Side-chain fit in a minibinder against a C-N hydrolase superfamily protein

A binder for this site on a C-N hydrolase superfamily protein must cover an uneven patch of valines and leucines, spread over helix, strand and loop, while accommodating the arginines and glutamate beside it. The candidate is a helical minibinder of 83 residues. Every structure and every shift in binding described here is computed rather than measured.

Target sequence: MKLLGYFRSLPTVSPNGGQLYSEVKGDVDDTHIALYARDIPDPTKFDRRVVAAANRYGDVIVVSARHHDKLMNAQLKRLKEVGVIETTHTREQGFIDNYGQWMSREEAAIVAREAGQTNQVRLKNTPFKELFSEDLY

Starting binder: MDKEFDKASKEHMELALSAVSAAKTVEEVKEVVRQFYKNLPLPTNPGLTPKEREEGFIVSALRSIKVFDAVRDKIKQLEREAQ

In silico complex, binder last:
Amino acid sequence: MKLLGYFRSLPTVSPNGGQLYSEVKGDVDDTHIALYARDIPDPTKFDRRVVAAANRYGDVIVVSARHHDKLMNAQLKRLKEVGVIETTHTREQGFIDNYGQWMSREEAAIVAREAGQTNQVRLKNTPFKELFSEDLY
Amino acid sequence: MDKEFDKASKEHMELALSAVSAAKTVEEVKEVVRQFYKNLPLPTNPGLTPKEREEGFIVSALRSIKVFDAVRDKIKQLEREAQ
């Protein structure tokens, strides 16, 4: 987990009604909100976008437009058939950014929202914790 | 389709096919597959529409399947030779 900085809320809301925040440049106290980033491999990348659904099997990452679509499943079947993976099931279902970096569903939800990729009602109407590949299309 | 991705994806497939042909053990073939996926070109150009990215994934998947067909045949050959 990497600390990104400390922030305070502003009394002014955005034109779209969202809460505005500013970074604290001076002394930090207990009224400030610490913002942390999990698993951000390169904090100097500013134009991150979610680009692929992905399943991870150790050091093998299988990608497609949507989790378990026909093309992902065809690849997984072949990987199992040739013995590179032992099973087509994994707990590591996530995403790839435009720099090729793995993201959990939780990290991808943050990236997709900040990049404006979330046009689905589910992501607009409630705090969401996890991105699903259907949310991008 | 992104022409740079298409060229890179095709060349990646061709290199993998050549490496499979040259492999001398089943474990070497499996390692070719692991490296193939580790270095797989992706249609990640930020300027692509979602439709254009999906087209790239289709092409990538079809090329990966061609590599897997060669892998399967090579493993069978090597297993026959090892008796």

The binder meets the site with its second and third helices and the loop between them. Each round alters the working design, meaning the best binder so far, and is compared with it.

Round one changes lysine 30 to glutamate, and the predicted interaction loses strength. The lysine, on the second helix, lies against target Gly83 and Val84, whereas the variant cannot be placed reliably. Lysine's reach or its charge may matter here, and it stays.

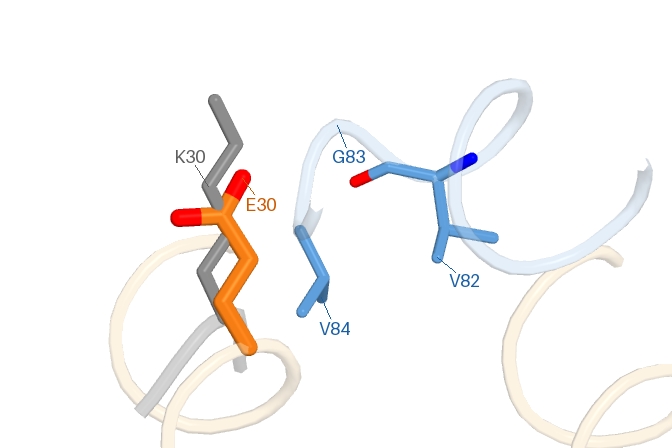
Lysine 30 to glutamate, with the old side chain gray, the new one orange, and target Val82, Gly83 and Val84 blue. Each close-up shows one of several predicted models, with close polar atoms joined by dashes; the description keeps to bonds found in a majority of the models.

In round two, the variant with arginine 34 to isoleucine and isoleucine 75 to leucine loses predicted affinity. Binder Arg34 only grazes target Val60 and Val84, while binder Ile75 rests on target Val82. No dependable complex emerges to show which change is responsible, and both are dropped.

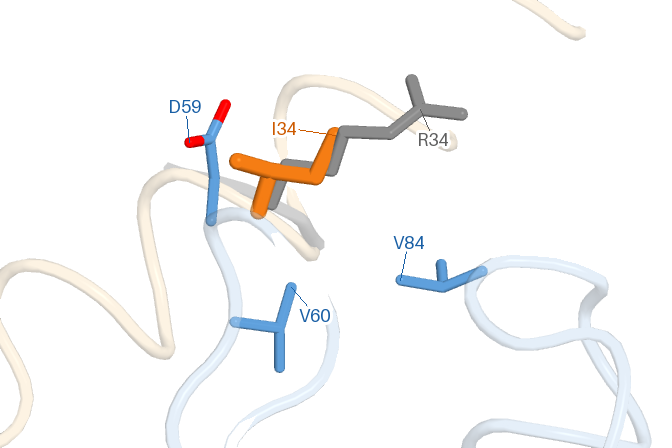
Arginine 34 to isoleucine, near target Asp59, Val60 and Val84.

After round three's lysine 30 to asparagine and glutamate 54 to glutamine, modelled affinity is sharply reduced. The binding geometry becomes uncertain. Binder Glu54 has only a marginal contact with target Ala65, so losing the lysine is again a plausible cause, though the glutamine may contribute. Neither change is kept.

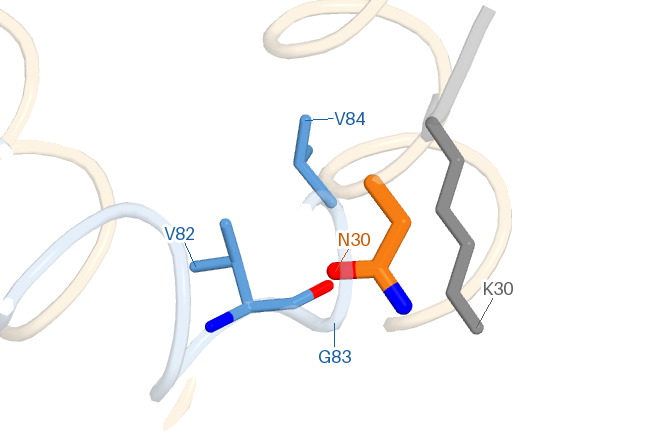
Lysine 30 to asparagine, beside target Val82, Gly83 and Val84.

Round four changes proline 50 to isoleucine and isoleucine 58 to valine, and the computed interaction keeps about the same strength. Position 50 still meets target Tyr137, and position 58 still meets target Leu71, as is reasonable for exchanges among nonpolar groups. The working design stands.

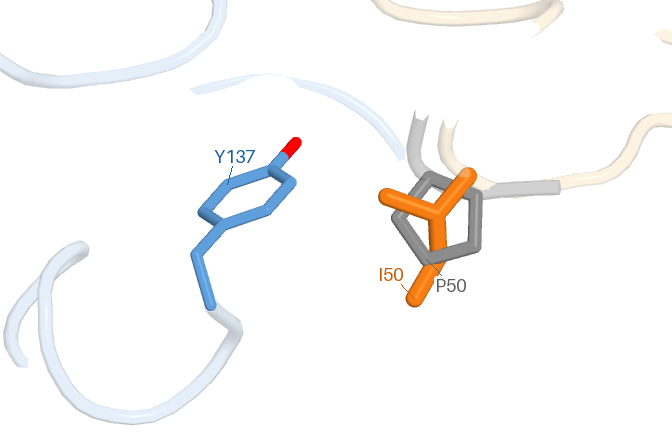
Proline 50 to isoleucine, beside target Tyr137.

The phenylalanine 68 to tryptophan variant of round five loses predicted affinity. The phenyl ring sits against target Arg78, Leu79 and Val82, all on one helix. The larger indole may not fit there, although the variant gives no trustworthy structure to confirm this. Phenylalanine remains.

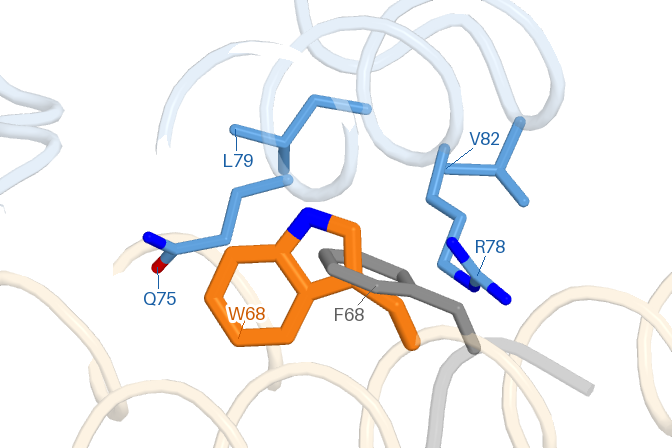
Phenylalanine 68 to tryptophan, among target Gln75, Arg78, Leu79 and Val82.

With valine 33 to methionine and tyrosine 37 to tryptophan in round six, expected affinity falls. Binder Val33 touches target Val84, and binder Tyr37 covers target Val60, Val62 and Leu79 while hydrogen bonding to target Gln75. Both replacements add bulk, which suggests crowding, but their placement is unresolved and both are set aside.

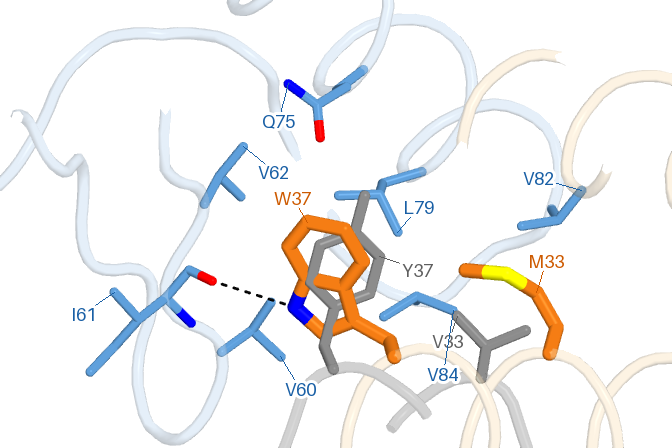
Tyrosine 37 to tryptophan and valine 33 to methionine, with target residues including Val60, Gln75, Leu79 and Val84.

Round seven changes leucine 42 to aspartate and alanine 61 to tryptophan, and the modelled interaction weakens greatly. Binder Leu42 skims target Val63 and Ile96, and binder Ala61 abuts target Leu71. The variant has no well-defined position and is discarded. Either a charge beside nonpolar groups or a large ring in a methyl group's space could be responsible.

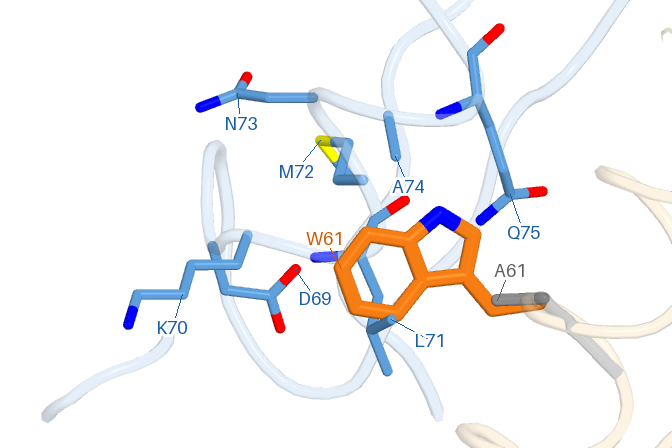
Alanine 61 to tryptophan, with the variant laid onto the earlier design's pose beside target Asp69 through Gln75.

In round eight, the variant with tyrosine 37 to leucine and isoleucine 58 to asparagine gains a great deal of predicted affinity. Binder Leu37 keeps the contact with target Leu79 but gives up target Val60 and Val62 and the hydrogen bond to target Gln75. Binder Asn58 lies on target Leu71, as the isoleucine does.

Elsewhere, binder Thr44 gains a backbone hydrogen bond with target Arg49 and binder Leu62 reaches target Leu71, while binder Thr44, Arg53 and Phe57 release target Asn98, Val51 and Val63, respectively. A smaller residue at 37 may let the helices settle differently, but neither change is tested alone. Both enter the working design.

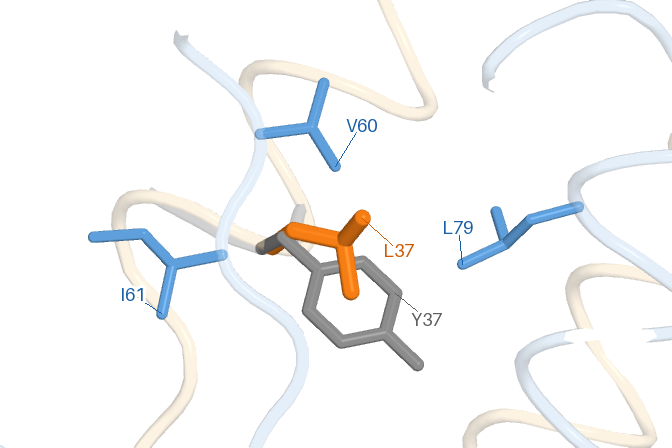
Tyrosine 37 to leucine, with the old binder laid onto the new pose near target Val60, Ile61 and Leu79.

After proline 50 to leucine and phenylalanine 68 to methionine in round nine, computed affinity is essentially unchanged. Binder Leu50 only brushes target Tyr137 and nearby residues. Methionine preserves the ring's contacts with target Gln75, Arg78 and Leu79, suggesting that aromaticity is dispensable at 68. Neither change is adopted.

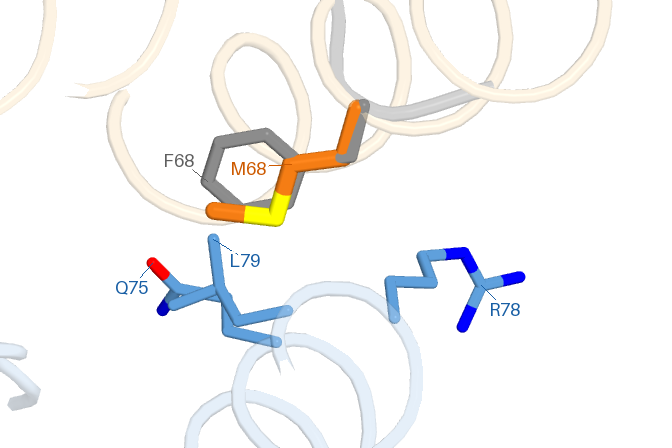
Phenylalanine 68 to methionine, against target Gln75, Arg78 and Leu79.

Round ten changes glutamate 11 to leucine and isoleucine 75 to glutamate, and the predicted interaction holds its strength. Position 11 has no persistent target contact in either form. Binder Ile75 now only grazes target Val82, and glutamate leans on that valine, presumably through its methylene groups. The working design is retained.

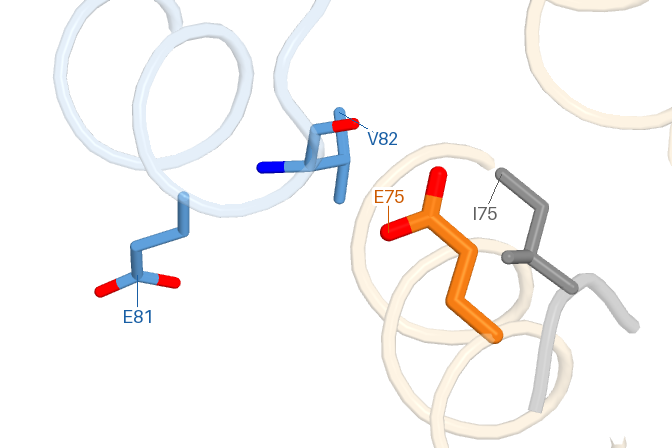
Isoleucine 75 to glutamate, beside target Glu81 and Val82.

The alanine 19 to leucine variant of round eleven keeps its modelled affinity. This position, on the first helix, makes no lasting contact with the target with either side chain, and alanine stays.

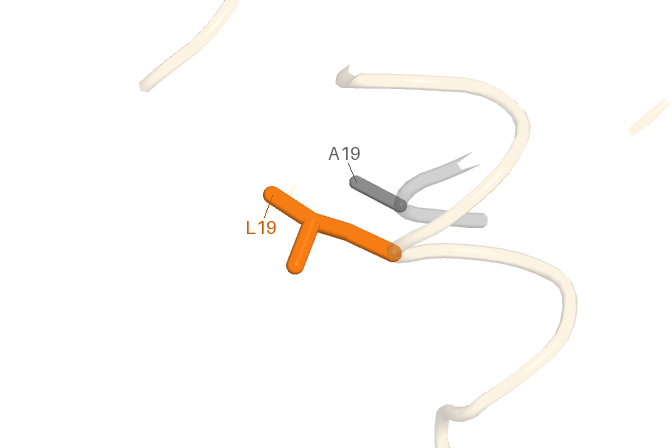
Alanine 19 to leucine, with no target residue close enough to draw.

Following isoleucine 65 to valine in round twelve, expected affinity is about the same. Both side chains meet target Arg78, and valine also touches target Ala74. Either branched group appears adequate, so the change is not carried forward.

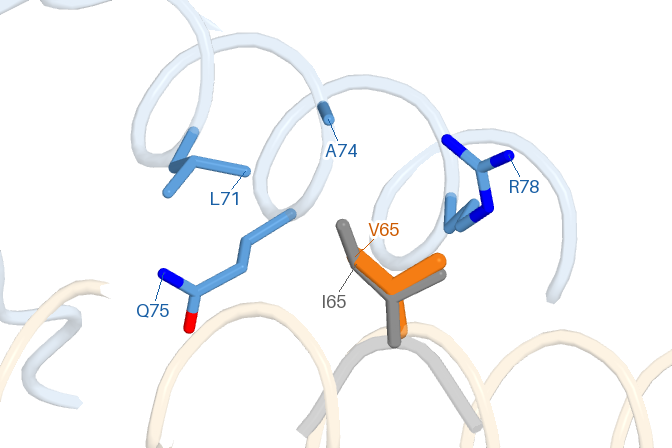
Isoleucine 65 to valine, near target Leu71, Ala74, Gln75 and Arg78.

Round thirteen changes leucine 42 to phenylalanine, and the computed interaction roughly matches that of the working design. The leucine now rests on target Pro15, whereas the ring reaches target Val51, Val63, Ile96 and Gly100. However, binder Thr44 leaves target Val51 and binder Phe57 leaves target Ser64, so gains and losses may cancel. Leucine is retained.

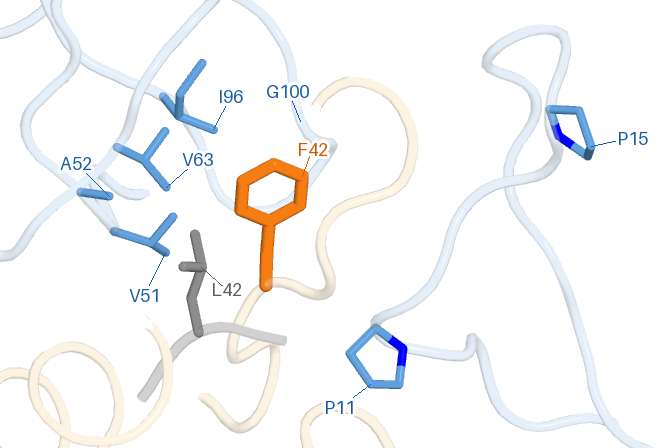
Leucine 42 to phenylalanine, with target residues including Pro15, Val51, Val63, Ile96 and Gly100.

In round fourteen, the variant with lysine 30 to alanine and leucine 37 to valine loses predicted affinity. Alanine loses target Gly83 and scarcely reaches target Val84, and valine makes only glancing contacts, including with target Leu79. The binder shifts, and its Thr44 loses the hydrogen bond to target Arg49. One or both side chains are probably too short, and both are rejected.

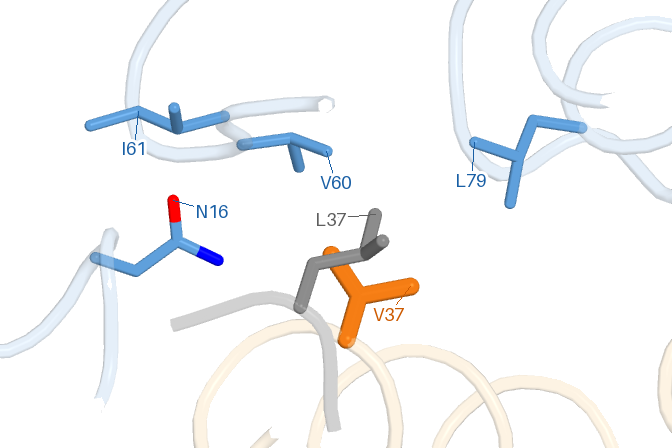
Leucine 37 to valine, near target Asn16, Val60, Ile61 and Leu79.

With valine 33 to isoleucine in round fifteen, modelled affinity stays level. Isoleucine keeps the contact with target Val84 and extends to target Leu79. The contacts do not explain why this extra packing brings no benefit, and valine remains.

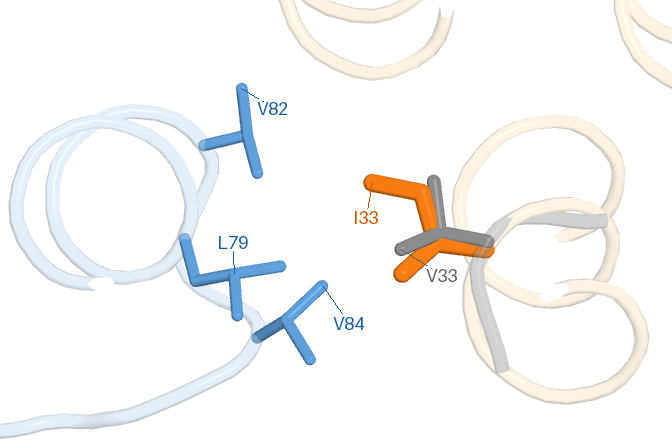
Valine 33 to isoleucine, beside target Leu79, Val82 and Val84.

Round sixteen changes phenylalanine 57 to isoleucine, and the predicted interaction gains strength. Isoleucine retains target Val51, Ala52, Ser64 and Ala65 and adds target Tyr137. Binder Leu42 now meets target Val51 and Ile96, binder Thr44 trades target Arg49 and Val51 for target Asn98, and binder Glu54 leaves target Ala65. The compact, branched group may suit these strands better than a flat ring. It joins the working design.

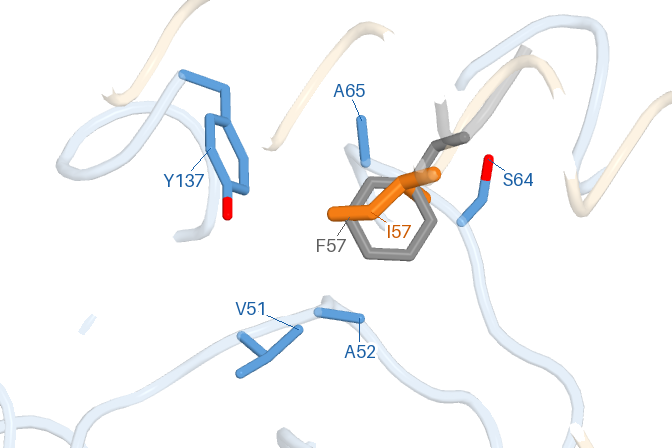
Phenylalanine 57 to isoleucine, among target Val51, Ala52, Ser64, Ala65 and Tyr137.

The best design overall carries tyrosine 37 to leucine, isoleucine 58 to asparagine and phenylalanine 57 to isoleucine. It is predicted to bind far better than the start, with a confidently modelled interface.

Final binder: MDKEFDKASKEHMELALSAVSAAKTVEEVKEVVRQFLKNLPLPTNPGLTPKEREEGINVSALRSIKVFDAVRDKIKQLEREAQ

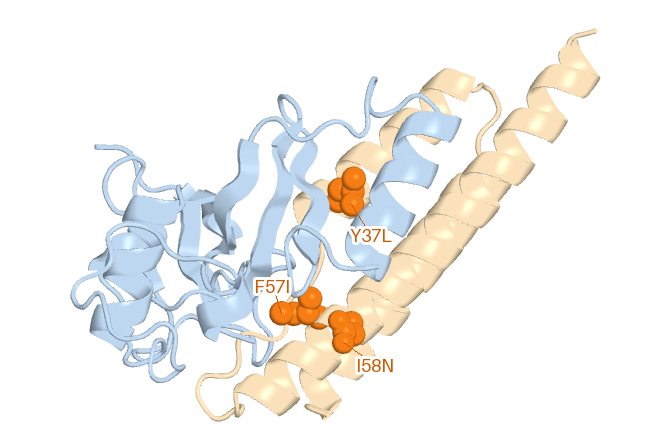
The whole final complex, with the target pale blue, the binder pale orange, and side chains that differ from the start as orange spheres.

Against this target, the predictions favor nonpolar packing by side chains of moderate size. On the binder's second helix, they favor lysine at 30 against target Gly83 and Val84, valine or isoleucine at 33, and leucine at 37 against target Leu79. On the third, they favor isoleucine at 57 over the target's strands, and phenylalanine or methionine at 68 along the target's helix. Binder Asn58, supported only in company with Leu37, joins binder Ala61 and Leu62 around target Leu71. Binder Asp69 forms a salt bridge with target Arg78, though its contribution is untested.

Binder positions 11, 19, 50 and 65 tolerate the replacements tried. The predictions argue against replacing lysine at 30 or placing tryptophan at 68. Less directly, since these come in pairs, they also disfavor tryptophan at 37 or 61, valine at 37, and aspartate at 42 beside the target's nonpolar strands.